# Reading a nanobody interface on the copper chaperone CopZ

A valine on a strand of CopZ, a copper chaperone from Maribacter, offers a binder two things at once: a nonpolar side chain to lean on and a backbone free to make hydrogen bonds. The starting nanobody uses both. None of the binders here has been made or tested, so every structure and binding effect is a prediction.

The target, which may be one domain of the protein: MKIKALTLLLFIAFISCNSSKKSISSSDKTIVATTNNTAIILIEGMACQEGCANKIQTNLLQIDGIEEATISYEKAKGEVVFNPNKVSSETILKTITNTKVKDYVYTIKNVEIKK

The starting nanobody: EVQLLESGGGLVQAGDSLRLSCAASGRTGDLVSMGWFRQAPGKEREFVAAIILYNDSTYYADSVKGRFTISRDNAKNTVYLQMNSLKPEDTAIYYCAANRALVIDLIRRPEKYNYWGQGTQVTVSS

A model of the two together, with the target as the first chain:
Amino acid sequence: MKIKALTLLLFIAFISCNSSKKSISSSDKTIVATTNNTAIILIEGMACQEGCANKIQTNLLQIDGIEEATISYEKAKGEVVFNPNKVSSETILKTITNTKVKDYVYTIKNVEIKK
Amino acid sequence: EVQLLESGGGLVQAGDSLRLSCAASGRTGDLVSMGWFRQAPGKEREFVAAIILYNDSTYYADSVKGRFTISRDNAKNTVYLQMNSLKPEDTAIYYCAANRALVIDLIRRPEKYNYWGQGTQVTVSS
């Protein structure tokens, strides 16, 4: 007969998802990435990847304000991502030409700074 | 971005000297070279001198070589043009220019410079 009972059910109500807003605080690291520039540099005088190009790359990566540095012996080229508020293209180019590996002389043939 | 402000122009007599200054301000960390160009009335803008910032190499037009010297203050983004033994033919508006690129063979070409000042008048009377 009737009413099988079922009244059960009512305790559902207190799950209100306040899917709260996700508040993500801004990060200066993201801002640094959006303010960085890329230097494309043609470099002469490297004799190999391991001795010359990698040493230049290591020296660049020690500089505050350099986010990425890739120096390729095969392409005779460096690509350096940097924050121009922390480091200048002058410092980048000086670091390349001042890197000491034996008596090799590194020369900048071309550079272009892209935003 | 980058602003360039020239100063030091004026009226002088033939044989006199004059020193121009160009101060760069703004986001100057991208600059690779700076230079001077000039434009006399009725003529095209012509190259005068340039300096590459990372190694201080200098370049001059033949017409000013030996009389003009470009230099810079390493602690500041300021470039100078010392002009000695001035001639009436040096009368022009002198423009400072700066560049975010370096191709050595093209350093004399005005179309390769990204930033320009408003110019300063130099007048040399005979």

Numbering runs sequentially along each chain and follows no antibody scheme. The valine is target V111, met by binder V32 in CDR1 and L102 in CDR3, while binder Y54 in CDR2 rests against a neighbouring helix. Each round edits the reference, the best design so far, and only edits that improve on it carry forward.

## CDR1 between helix and strand

In round 1, the V32S variant is expected to bind far more weakly than the reference. Binder V32 rests against target V111, whereas serine only grazes S89 and V111, and binder R100 loses its backbone hydrogen bond with target I113. Serine is probably too small and polar for this spot.

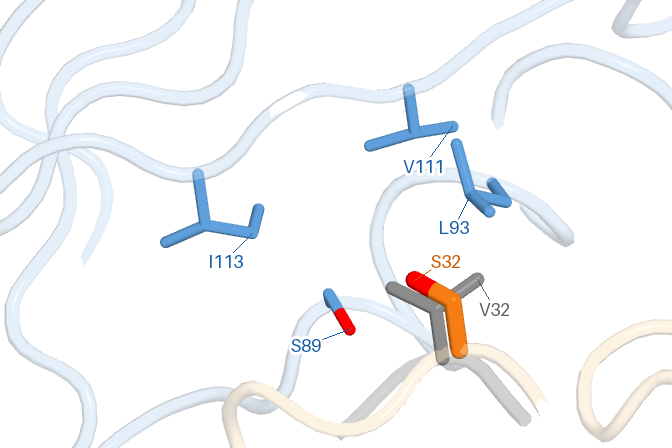
V32S near target S89, L93, V111 and I113, with the old side chain gray, the new one orange and target residues blue. Only one of the repeated predictions is pictured each time, with dashes for its possible hydrogen bonds; the text counts only contacts that most of the models share.

Round 2 brings in G29S+K112E, which boosts predicted binding and becomes the reference. Binder S29 keeps glycine's hydrogen bonds to target S89, adds one to the backbone of P84, and nestles against P84 and S88. Binder position 112 has no lasting target contact before or after. Serine is thus the likelier contributor, though the edits are not separated.

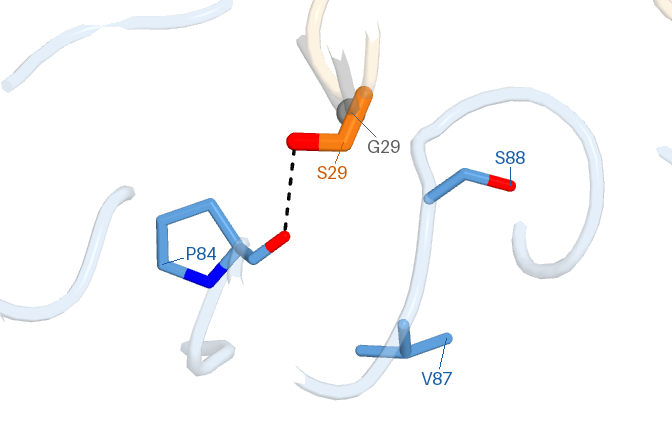
G29S beside target P84, V87 and S88.

On the prediction for round 3, D30M would leave binding about the same, so aspartate stays. Methionine trades a hydrogen bond to target N37 for packing against it and keeps the contact with I113, while binder S29 stops resting on target P84. The gains and losses may cancel.

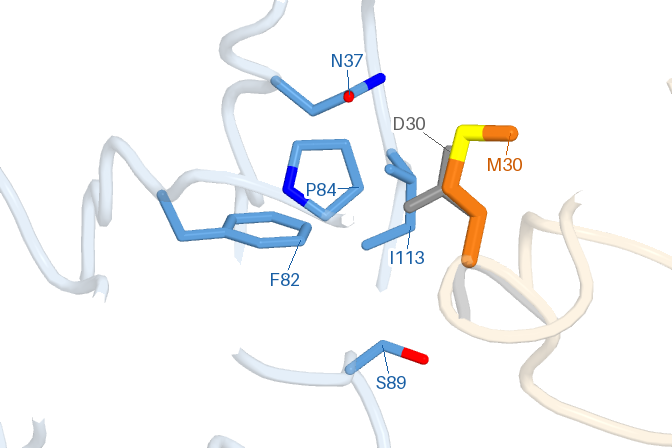
D30M among target N37, F82, P84 and I113.

## CDR2 against the helix

The Y54N variant of round 4 is predicted to bind far more weakly than the reference. Binder Y54 lies across target E90, L93, K94 and T97 on the helix and reaches I108 on the strand. With asparagine, the nanobody cannot be placed reliably, so its contacts are unknown. A short amide plausibly cannot replace the ring's broad surface.

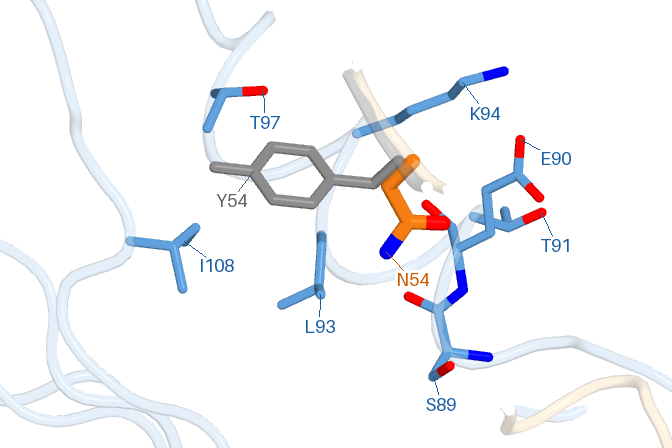
Y54N laid onto the earlier design's pose, near target E90, L93, K94, T97 and I108.

In round 5, L31I+Y54E severely impairs modelled binding. The reference has a backbone hydrogen bond from binder L31 to target S89 as well as the tyrosine's packing, but the variant's position is again uncertain. Glutamate would bring negative charge near target E90 and the nonpolar L93, a likely mismatch, although L31I may share the blame.

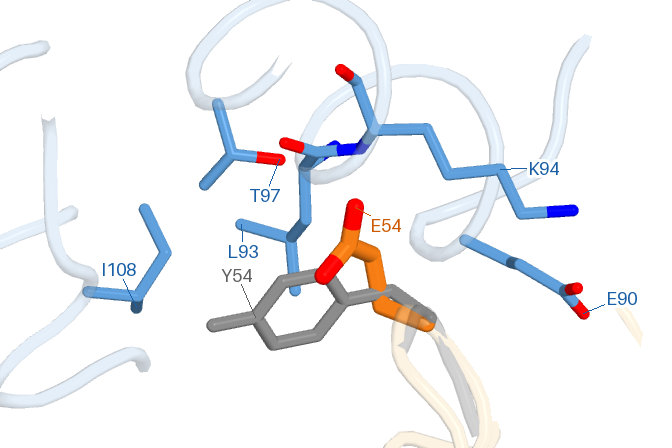
Y54E laid onto the earlier design's pose, beside target E90, L93, K94, T97 and I108.

## CDR3 along the strand

As computed in round 6, N99Q+L102G would make binding much weaker. Binder position 99 has no consistent target contact in either form. Glycine at 102 keeps the backbone bond with target V111 but has no side chain to pack there. Binder V103 and I104 gain bonds to target N110 and K109, yet binder S29 and L31 each lose one to target S89, and R100 loses its bond with target I113. Lost packing and a more flexible loop could explain this, though N99Q cannot be cleared.

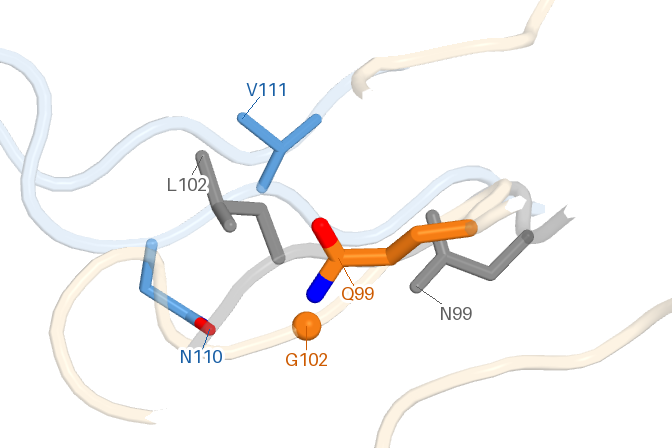
N99Q+L102G with target N110 and V111.

The L102Y+I104V variant of round 7 is predicted to bind more strongly, and it becomes the reference. Binder Y102 retains both kinds of contact with target V111 and adds a hydrogen bond to the backbone of I108. Where binder I104 only brushed the strand, V104 packs against target K109 and pairs with its backbone. Binder V32 also reaches target I113, while S29 lets go of target P84. Together the edits appear to seat CDR3 more fully along the strand.

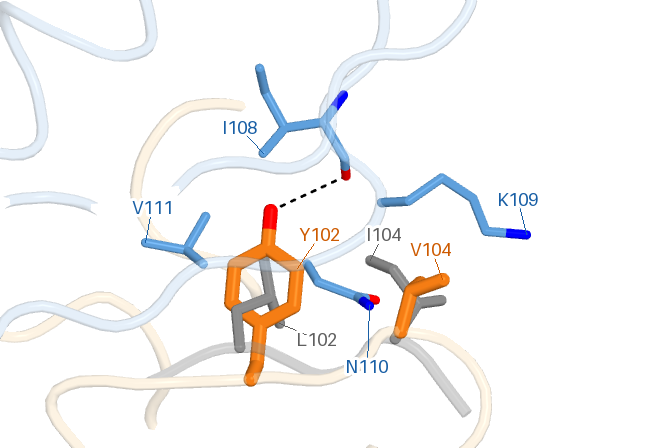
L102Y+I104V along target I108, K109, N110 and V111.

## Around target V111

Swapped into the reference in round 8, V32L+Y102L sharply reduces predicted binding. Binder L32 touches target V111 but misses I113, and L102 lacks the hydroxyl to bond with target I108. Binder E1 also loses its salt bridge to target K115, S29 a bond to target S89, and D30 its packing on target I113. The longer side chain at 32 may displace CDR1, compounding the loss of tyrosine.

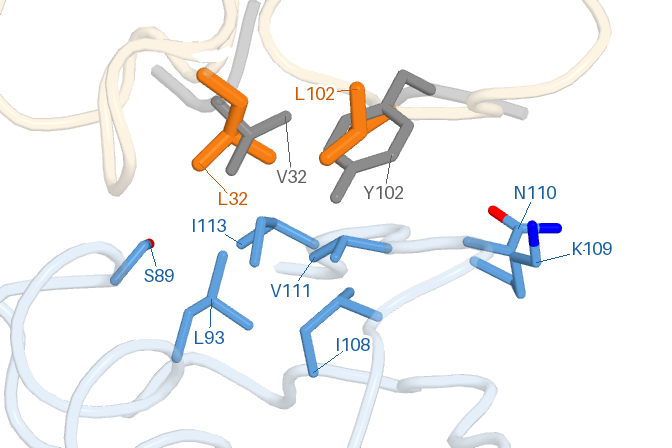
V32L+Y102L around target L93, I108, V111 and I113.

On the prediction for round 9, V32H alone would make binding far weaker. Histidine hydrogen-bonds to target S89 and packs against S89, L93 and V111, and binder D30 gains a bond to S89 too. However, position 32 leaves target I113, binder Y54 leaves target E90, and binder S29 and R100 lose backbone bonds to target S89 and I113, respectively. New local contacts can come at the neighbours' expense, and valine seems to fit without that cost.

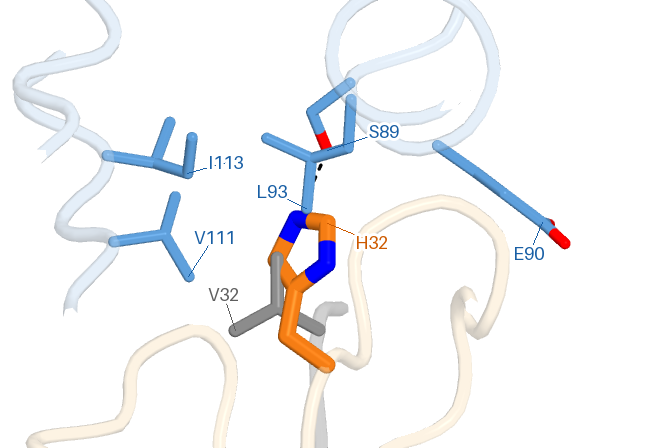
V32H among target S89, E90, L93, V111 and I113.

The L53K+Y102L variant of round 10 is predicted to bind more weakly than the reference. Binder position 53 only skims target E90 with either side chain. Binder L102 keeps its backbone bond with target V111 but loses the packing there and the bond to I108, and V32 slips off target I113. A new salt bridge from binder D105 to target K109 apparently does not compensate.

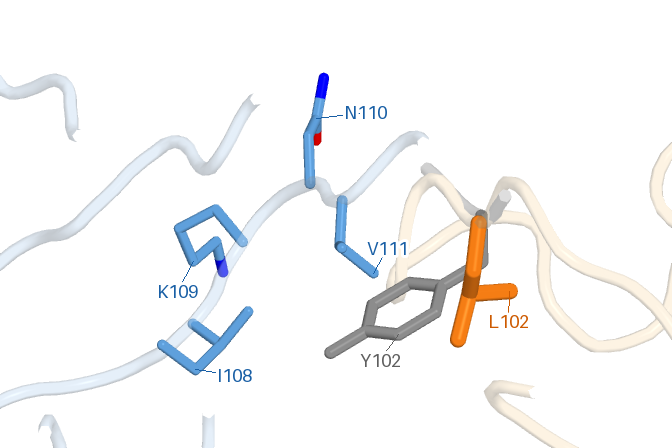
Y102L beside target I108, K109, N110 and V111.

## CDR1 near target N37 and I113

In round 11, D30S+Y102L lowers modelled binding. Serine preserves aspartate's contacts with target N37 and I113, and binder S29 regains its bond to target P84. Gone are tyrosine's bond to target I108 and the salt bridge from binder E1 to target K115. Y102L is common to this setback and those of rounds 8 and 10, which suggests the tyrosine matters, although this edit never appears alone.

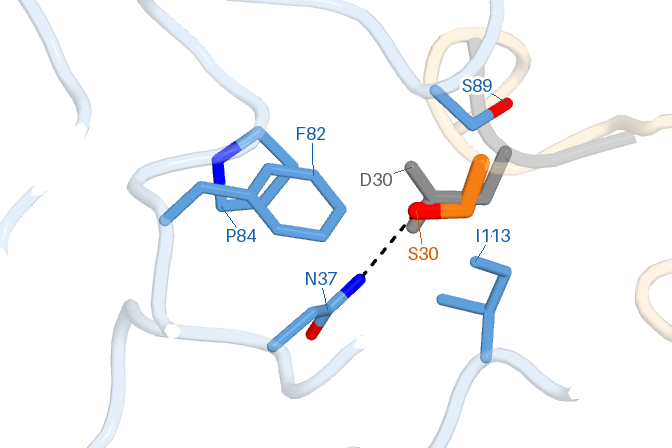
D30S near target N37, F82, P84 and I113.

As computed in round 12, D30T would make binding stronger, and it joins the reference. Threonine gives up the hydrogen bond to target N37 and packs against F82 as well as I113. Binder S29 recovers its bond to target P84 while losing one to S89. Target K115 loses its salt bridge with binder E1, but also its closeness to the like-charged binder R100. Since methionine brought no predicted gain, threonine's compact, branched shape probably matters more than nonpolar character alone.

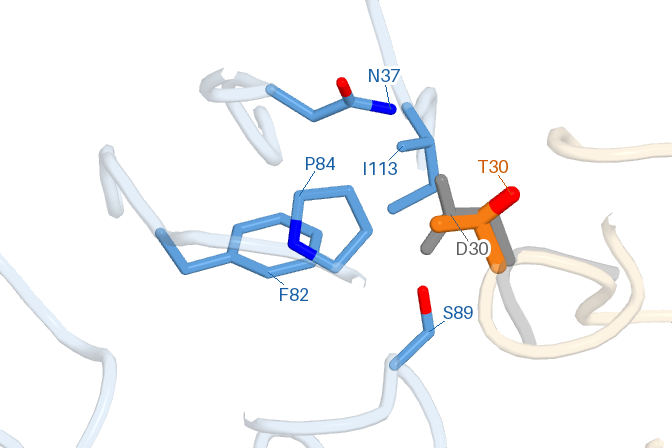
D30T near target N37, F82, P84 and I113.

## Across the helix and strand

The Y54W+Y102S variant of round 13 is expected to bind far more weakly than the reference. Tryptophan keeps target E90, L93 and I108 and reaches V111, but leaves K94 and T97. Serine at 102 retains only the backbone bond with target V111. Binder T30 also parts from target F82, and V104 from target K109. With both tyrosines replaced, tryptophan's own effect remains unknown.

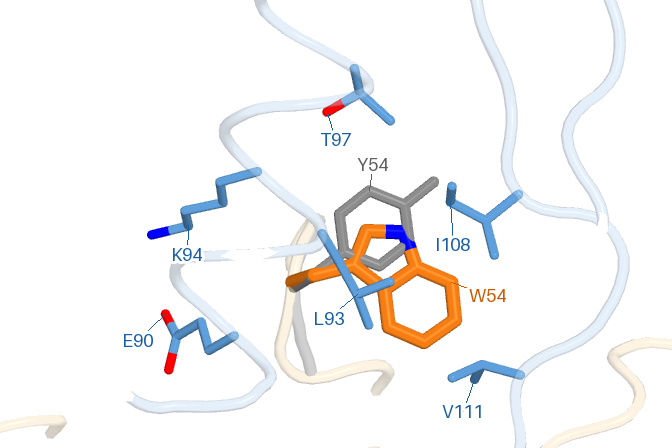
Y54W with target E90, L93, K94, T97, I108 and V111.

Introduced in round 14, L31F+V104W impairs predicted binding. Binder F31 gains a backbone bond to target S89, and binder R27 reaches target P84. W104, however, merely grazes target K109 and N110, giving up valine's backbone pairing. Binder Y102 stops packing against target V111, and target K94 loses binder Y54 while nearing the positive binder R72. Tryptophan may be too bulky at 104, though its effect is not isolated.

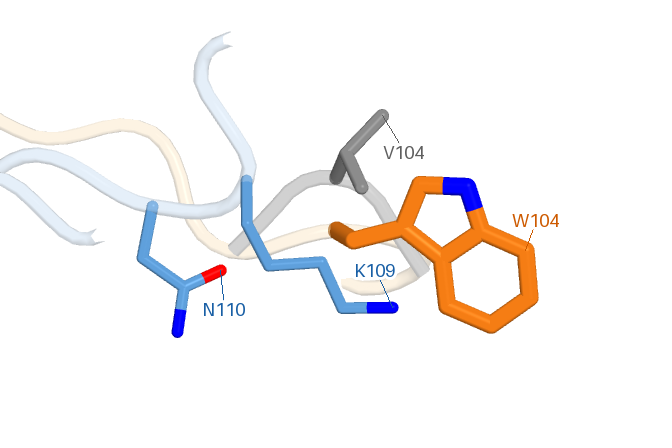
V104W beside target K109 and N110.

On the prediction for round 15, Y102N would make binding much weaker. Asparagine keeps the backbone bond with target V111 but loses the packing there and the bond to I108. As in round 13, binder V104 releases target K109 and T30 leaves target F82, despite added backbone bonds from binder S29 and L31 to target S89. This single edit suggests that the tyrosine supports contacts well beyond its own.

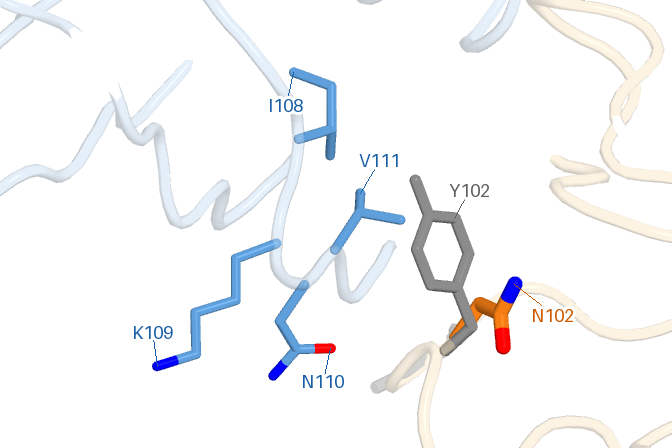
Y102N along target I108, K109, N110 and V111.

## The whole interface

The best design is the round 12 reference, G29S+D30T+L102Y+I104V+K112E. It is predicted to bind far better than the start, with a confidently modelled interface.

Its sequence: EVQLLESGGGLVQAGDSLRLSCAASGRTSTLVSMGWFRQAPGKEREFVAAIILYNDSTYYADSVKGRFTISRDNAKNTVYLQMNSLKPEDTAIYYCAANRAYVVDLIRRPEEYNYWGQGTQVTVSS

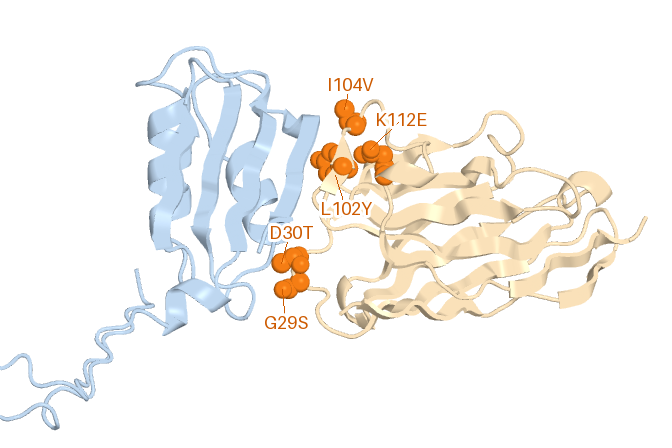
The final complex, with the target pale blue, the binder pale orange and side chains that differ from the start as orange spheres.

The predictions favor a binder that pairs backbones with the target's strand, with binder R100, Y102 and V104 opposite target I113, V111 and K109. Tyrosine suits position 102, offering both a ring for packing and a hydroxyl, and it fares well alongside a compact valine at 104. Against the helix they favor the broad ring of binder Y54, with binder R72 forming a salt bridge to target E90. In CDR1 they favor modest side chains: serine at 29, threonine at 30 and valine at 32.

The predictions disfavor small or polar replacements for either tyrosine, and smaller or bulkier residues at binder position 32. Less certainly, they also argue against a large ring at 104. Above all, they caution against buying a new contact at the cost of backbone pairing along the strand.